Shaping a nanobody against a Haliscomenobacter sorting domain

A binder on a mostly β-strand surface has to cover aromatic and aliphatic side chains while accommodating the charges and backbone groups between them. That was the problem posed by this target, a secretion system C-terminal sorting domain-containing protein from Haliscomenobacter. Structures and effects on binding were all computed rather than measured.

Target sequence: MELGEIYILTEERTAVLDVKSDKPQRVSLIVQDKLGTPCFEQQINLEKGSQTLQFPVEGLKPGSYFVWLHYGNLTKMVSFKVNTSKPLKPEPKKNFLLNVKFFSW

Starting nanobody: QVQLVESGGGLVQAGDSLRLSCAASGRTDSIIYMAWFRQAPGKEREFVAAISWDGSSTYYADSVRGRFTISKDNAKNTVNLRMNSLKSEDTAIYYCAALSIGDSSYDSGSLPILYWGQGTQVTVSS

Structure prediction before any mutation:
Amino acid sequence: MELGEIYILTEERTAVLDVKSDKPQRVSLIVQDKLGTPCFEQQINLEKGSQTLQFPVEGLKPGSYFVWLHYGNLTKMVSFKVNTSKPLKPEPKKNFLLNVKFFSW
Amino acid sequence: QVQLVESGGGLVQAGDSLRLSCAASGRTDSIIYMAWFRQAPGKEREFVAAISWDGSSTYYADSVRGRFTISKDNAKNTVNLRMNSLKSEDTAIYYCAALSIGDSSYDSGSLPILYWGQGTQVTVSS
Repeated sequence: MELGEIYILTEERTAVLDVKSDKPQRVSLIVQDKLGTPCFEQQINLEKGSQTLQFPVEGLKPGSYFVWLHYGNLTKMVSFKVNTSKPLKPEPKKNFLLNVKFFSW
Repeated sequence: QVQLVESGGGLVQAGDSLRLSCAASGRTDSIIYMAWFRQAPGKEREFVAAISWDGSSTYYADSVRGRFTISKDNAKNTVNLRMNSLKSEDTAIYYCAALSIGDSSYDSGSLPILYWGQGTQVTVSS
């Protein structure tokens, strides 16, 4: 599994992560703050090939964060920052993922 | 349901090396990664290093990259942090952490649980 960098669609308050999977597989996407506190988790079914994952950052305070992708007994991590603010130009108008935590969301 | 016990802290001189160990017990089958964090007096806790539970992926804070090495003994459920070229800025309490999905996280929708050890003091003198 190959991970791209995370970038923020600031107007949509959405983080974007490109992934390339060599097979269909279920992954856990886990976001933690810089102190290690879990912020949220979602289960995602990946297909083979390149695909784009999106997750909300609206409730996250400015700062650094870790994103962990866990699949089988493997784990990949990438970090990103939520900035304090910038005025921004319009971004592409779609691609919001719902919170997919099965029972508590 | 996961217990973590750190060992190996102590007082050393700048430039020295030190090895920390963290033994995991309990429900270790649900651990997805283990990590080290540290907290210096008057500062927030900060990430140091992490290793995936299978030992194949390692991650480091920029402040320690090239000096510290995280490793895992899969047979013993033990994670080690070898700290080389220690500086006074490395003085802190070092905490072992484990992120666990738990037995029924997938079925119950619960957030993953981060377990902490009690910490081990590392002091680097001039």

Numbering is sequential along each chain, with no antibody scheme applied. Substitutions always refer to the binder, and each mutant was built on and compared with the working design, the best one up to that point.

1. In D54S/D107S, CDR2 residue D54 had rested against target N73, while D107 in CDR3 had no steady partner. The pair was predicted to bind about the same and was not kept. S54 only grazed target N73 and L74, and S107 stayed free, suggesting that neither carboxylate contributed much.

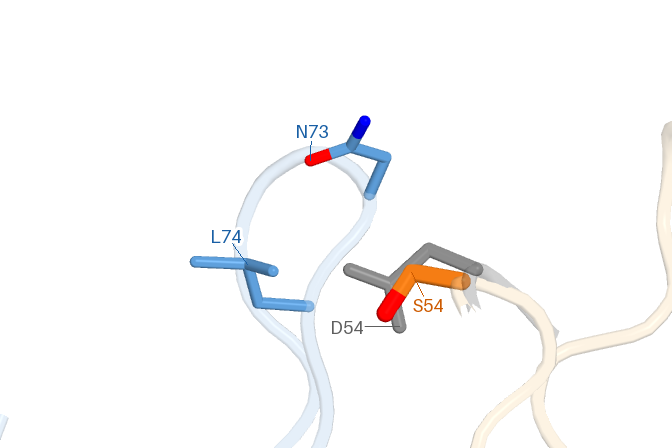
D54S near target N73 and L74, with old side chains gray, new ones orange and target residues blue. Here and below, any dashes link polar atoms that lie close in one sampled model; a bond that most other predictions lack is treated as absent in the text.

2. S110W/P112R changed CDR3, where S110 had no stable contact and P112 lay against target I30 and E41. What this did, basically, was cut predicted binding sharply. No reliable pose emerged; losing proline's rigidity or adding two bulky side chains may have disrupted the loop.

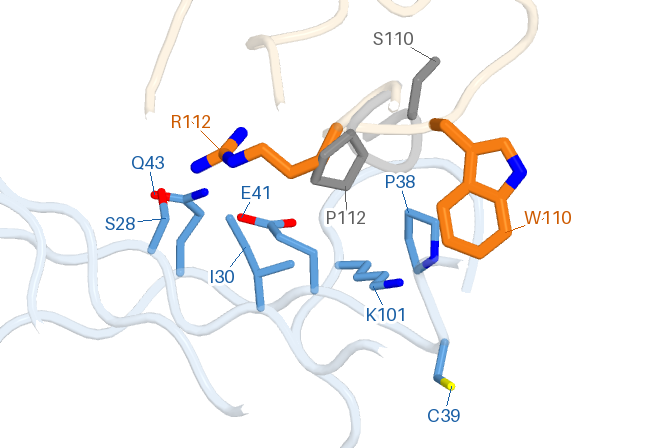
S110W/P112R overlaid on the earlier pose, near target I30, P38, E41 and Q43.

3. S57R/L111I replaced a CDR2 serine hydrogen-bonded to the target T75 backbone and a CDR3 leucine touching target F40. The modelled association deteriorated badly, leaving no trustworthy complex. Arginine may have been repelled by target K76, or isoleucine's branching may have fitted poorly.

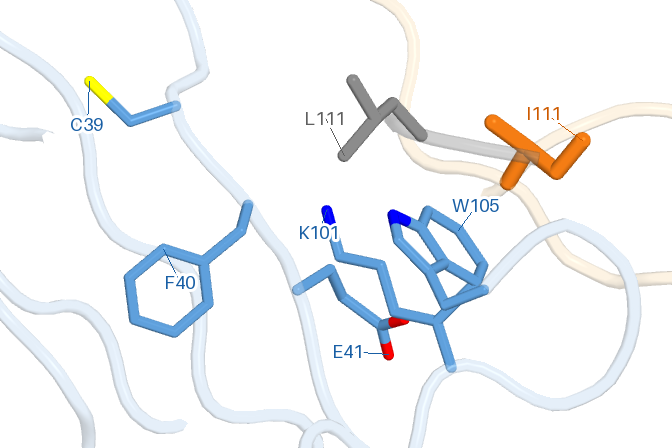
L111I overlaid on the earlier pose, near target C39, F40 and E41.

4. Y33V/S57E altered the same serine along with Y33 in CDR1, which had touched target W68 and Q32 and hydrogen-bonded to the latter. Predicted binding was stronger, and this became the working design. V33 kept only the W68 contact, while E57 formed a salt bridge with target K76. Binder S105 also gained a backbone hydrogen bond to target Q43, and L99 left target I30. The charge pairing was a plausible cause, though it was not tested alone.

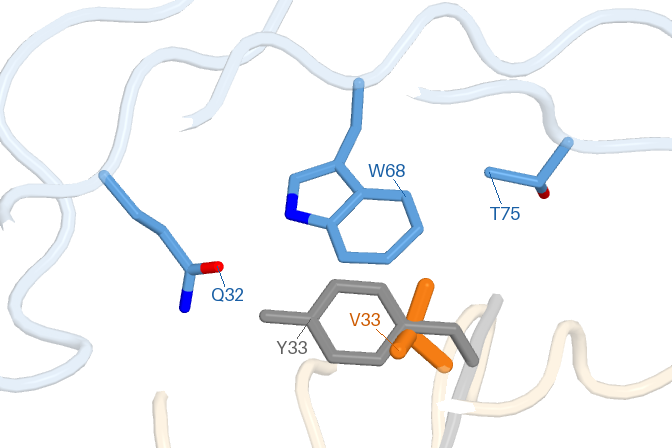
Y33V beside target Q32, W68 and T75.

5. I32Y/I101F swapped two isoleucines, in CDR1 and CDR3, that both leaned on target H70. Predicted affinity weakened greatly, and the mutant could not be placed with confidence. Two aromatic rings may have crowded the histidine.

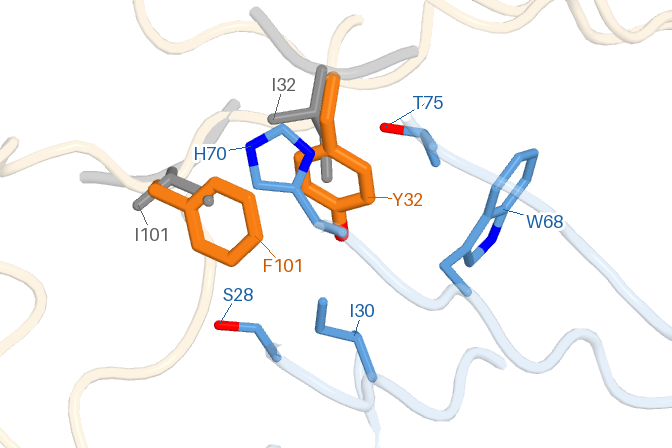
I32Y/I101F around target I30, W68, H70 and T75.

6. V33R/L99G changed two residues touching target W68, with L99 in CDR3 also reaching target Q32. Computed binding fell far below the working design's, with no dependable pose. Putting in a charge and removing a side chain probably spoiled the nonpolar cover over the tryptophan.

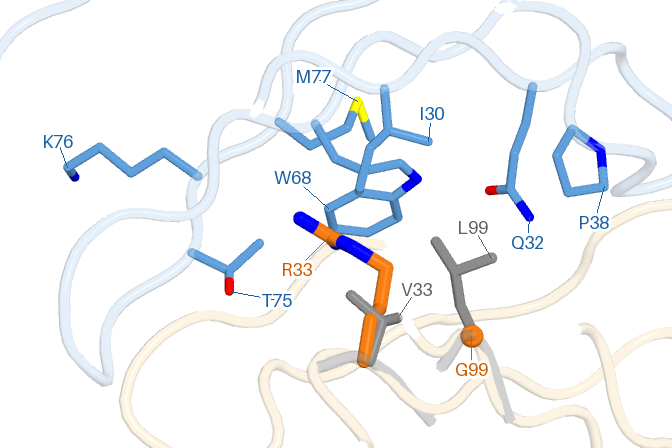
V33R/L99G overlaid on the earlier pose, near target I30, Q32 and W68.

7. Y59W/L99M changed that leucine together with Y59 in CDR2, which had contacted target W68 and M77 and hydrogen-bonded to the M77 backbone. The mutant was expected to bind better and became the working design. W59 gave up the hydrogen bond but spread across target W68, T75, K76 and M77. M99 stayed on W68, while binder A50 drew back from it. The broader indole may have covered the strands better, although methionine could share the credit.

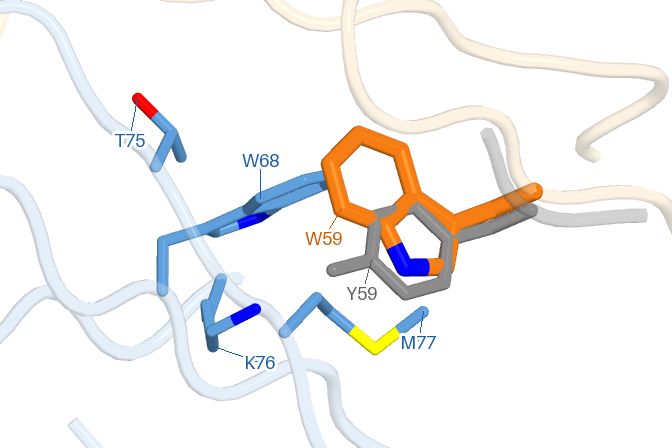
Y59W against target W68, T75, K76 and M77.

8. W59V/L114R replaced that broad tryptophan and a CDR3 leucine lying on target G36 and P38. The effect was a steep drop in predicted binding, without a credible pose. Valine was probably too small to cover the same patch, and arginine's part remained unclear.

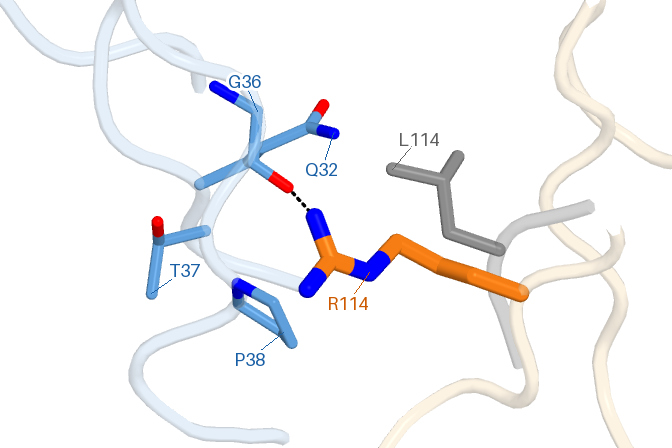
L114R near target Q32, G36, T37 and P38.

9. In I32T/S104T, I32 had touched target H70, while S104 in CDR3 had no lasting contact. The modelled association worsened severely, and no pose was convincing. Threonine keeps isoleucine's branching but is smaller and polar, so lost nonpolar contact was one possible cause.

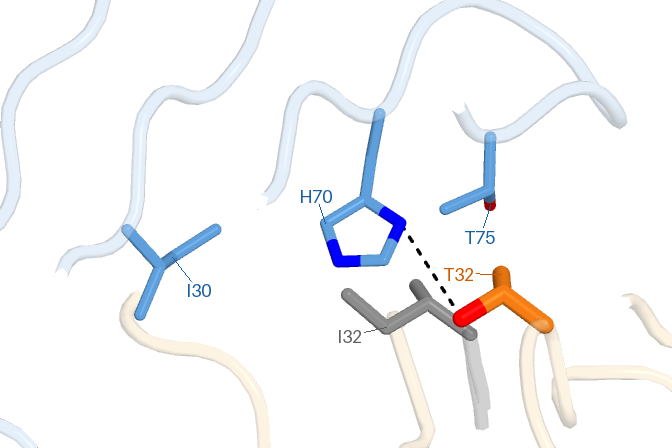
I32T near target I30, H70 and T75.

10. I32S/W59S put serines in place of the isoleucine on target H70 and the tryptophan spanning target W68 to M77. Predicted binding was much weaker, and the placement was uncertain. Stripping two hydrophobic contacts at once likely left too little to hold the complex.

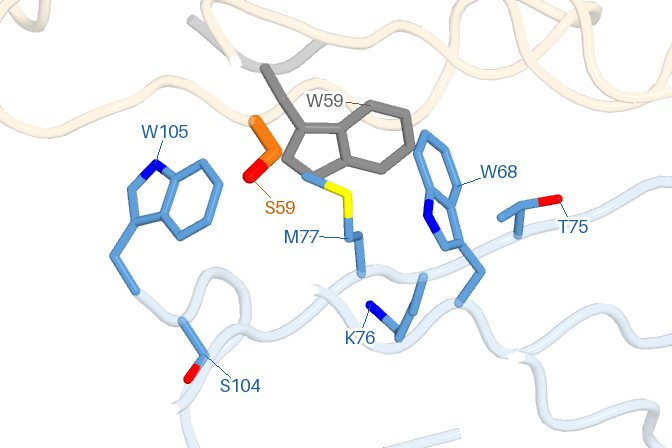
W59S near target W68, T75, K76 and M77.

11. G109N/S110Y changed two CDR3 residues that only brushed target E41. Predicted affinity weakened. N109 made no stable contact, and Y110 still just brushed E41. The contacts explained little, though losing glycine's backbone freedom may have mattered.

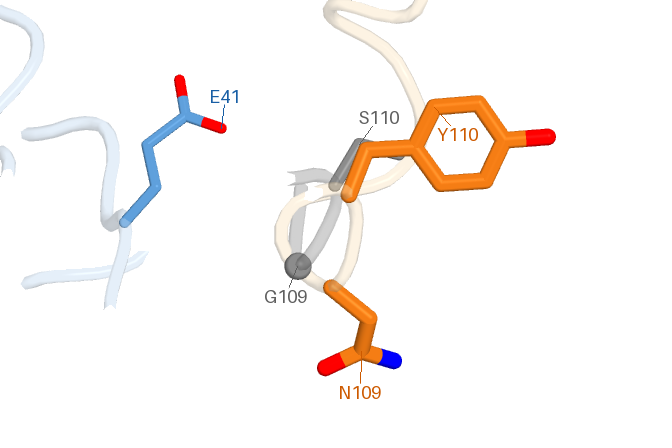
G109N/S110Y near target E41.

12. A50F/W59Y enlarged a CDR2 alanine barely reaching target W68 and restored tyrosine on the neighbouring W68 to M77 patch. Computed binding declined. F50 reached target Q32, F66 and W68, while Y59 touched only F66 and M77. Binder S52 and M99 gained contacts, but R45 lost its hydrogen bond to the target L35 backbone and L114 left target P38. The added ring may have shifted the binder at the expense of existing contacts.

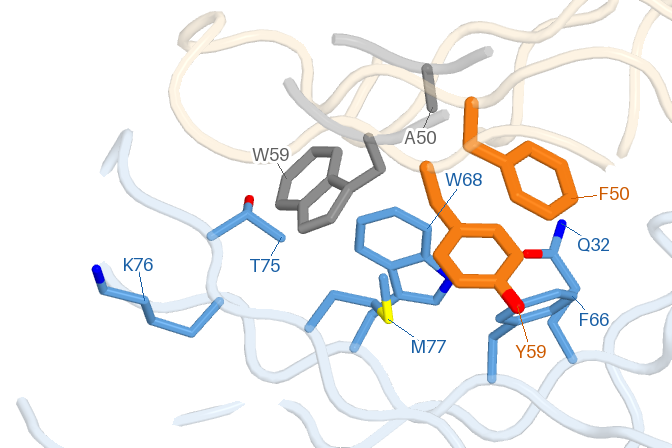
A50F/W59Y among target Q32, F66, W68 and M77.

13. S105D/L114Y altered CDR3, where S105 skimmed target R26 and Q43 and L114 covered target G36 and P38. The mutant was expected to bind far worse. D105 found no steady partner despite the nearby arginine, and Y114 held only P38. Binder L111 moved from target C39 and F40 to E41, and P112 lost P38, suggesting a displaced loop.

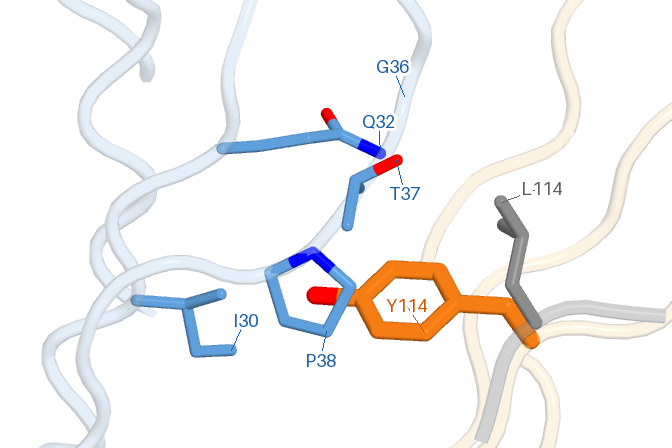
L114Y near target G36, T37 and P38.

14. I32L/D54N made conservative changes to the isoleucine on target H70 and the aspartate grazing target N73 and L74. The result was a large loss of predicted binding. L32 still touched H70 and N54 hydrogen-bonded to the N73 backbone, while binder P112 lost target E41. These small changes did not explain the drop, but position 54 had tolerated serine, hinting that isoleucine's exact shape mattered.

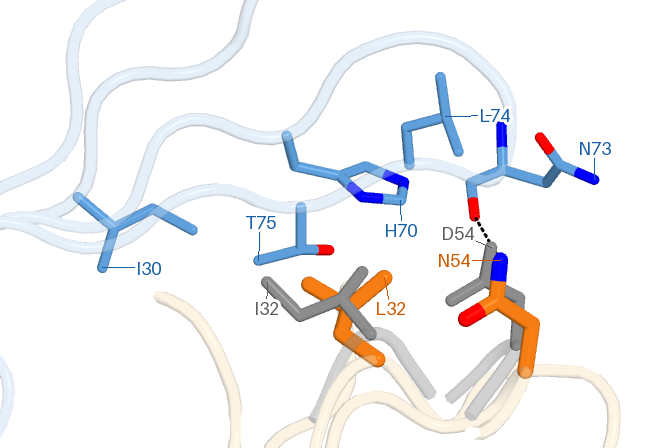
I32L/D54N near target H70, N73, L74 and T75.

15. I101R/G109A replaced the other isoleucine on target H70 and the glycine beside target E41. The modelled association deteriorated markedly. R101 hydrogen-bonded to H70, and A109 made no steady contact. The polar bond may have been a poor trade for nonpolar packing, or the loop may have needed its glycine.

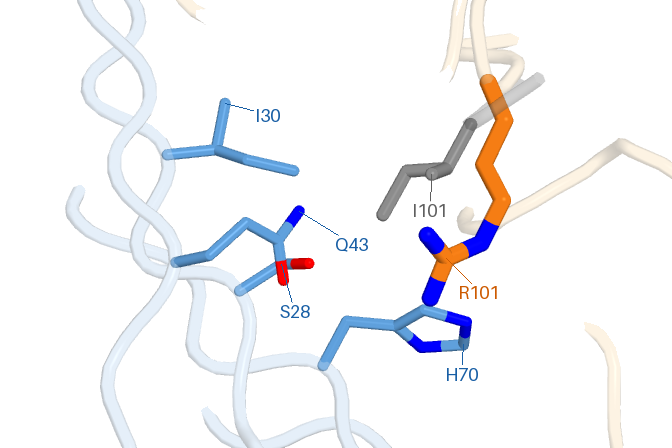
I101R near target I30, Q43 and H70.

16. I32Q/S104D again changed the CDR1 residue on target H70 and the unengaged CDR3 serine. Predicted binding fell well below the working design's, with no reliable pose. Every replacement of I32 had now fared badly, consistent with a snug nonpolar fit, though each came with a second substitution.

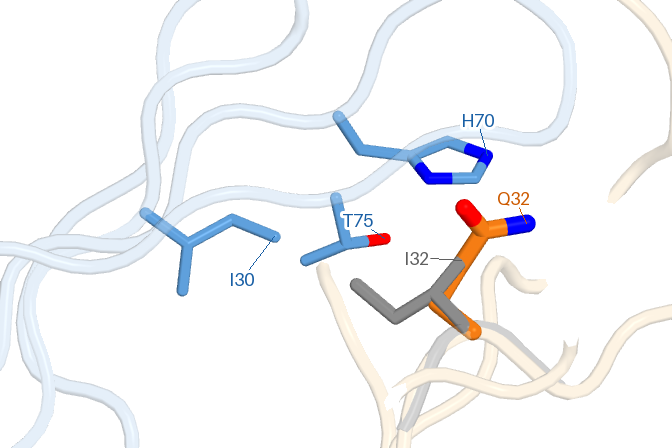
I32Q overlaid on the earlier pose, near target I30, H70 and T75.

17. E57Y/S104Y replaced the glutamate paired with target K76 and the same free serine. Predicted affinity dropped heavily. Y57 lay on target K76 and M77 and hydrogen-bonded to the M77 backbone, Y104 grazed target Q43, and binder A50 regained target W68. These additions apparently could not replace the salt bridge, although changing S104 may also have cost something.

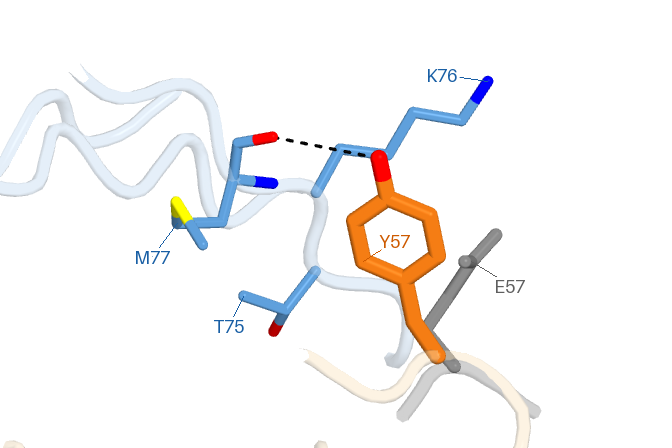
E57Y beside target T75, K76 and M77.

18. D107S/L114Q changed the free CDR3 aspartate and the leucine on target G36 and P38. Computed binding improved, and both substitutions were kept. S107 remained unengaged, while Q114 retained P38 and hydrogen-bonded to the G36 backbone. Framework W116 also settled onto G36. Since D107S had appeared in a neutral pair earlier, the amide's backbone bond was the likelier cause.

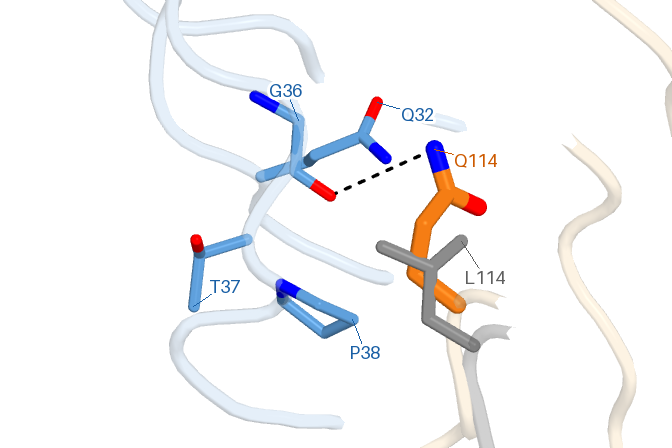
L114Q near target Q32, G36, T37 and P38.

The best design overall carried Y33V/S57E/Y59W/L99M/D107S/L114Q. It had a confidently modelled interface and was predicted to bind far better than the starting nanobody.

Final sequence: QVQLVESGGGLVQAGDSLRLSCAASGRTDSIIVMAWFRQAPGKEREFVAAISWDGSETWYADSVRGRFTISKDNAKNTVNLRMNSLKSEDTAIYYCAAMSIGDSSYSSGSLPIQYWGQGTQVTVSS

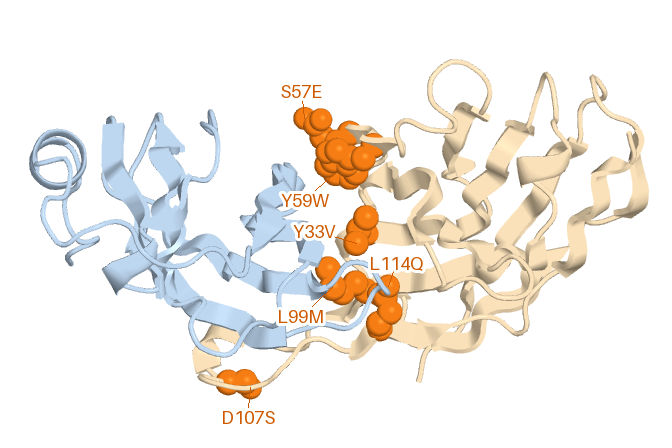
The final complex, with the target pale blue, the binder pale orange and changed side chains as orange spheres.

For this target, the predictions favored nonpolar cover over the strands: V33 and M99 on target W68, a broad W59 reaching from there to target T75, K76 and M77, and isoleucines at 32 and 101 against target H70. Binder L111 covered target F40, P112 lay on target I30, P38 and E41, and framework F47 met target F66.

The favored polar groups had specific partners: an acidic residue at 57 for target K76, and an amide at 114 for the target G36 backbone. Framework E44 paired with target K34, R45 bonded to the target L35 backbone, and F37 and W116 rested on that same loop.

The predictions argued against replacing I32, shrinking W59, adding bulk at 50 or 109 to 110, and putting arginine or tyrosine at 57 or 114. An extra contact or hydrogen bond was no guarantee of better predicted binding. Because all substitutions came in pairs, these preferences remain inferences about individual positions.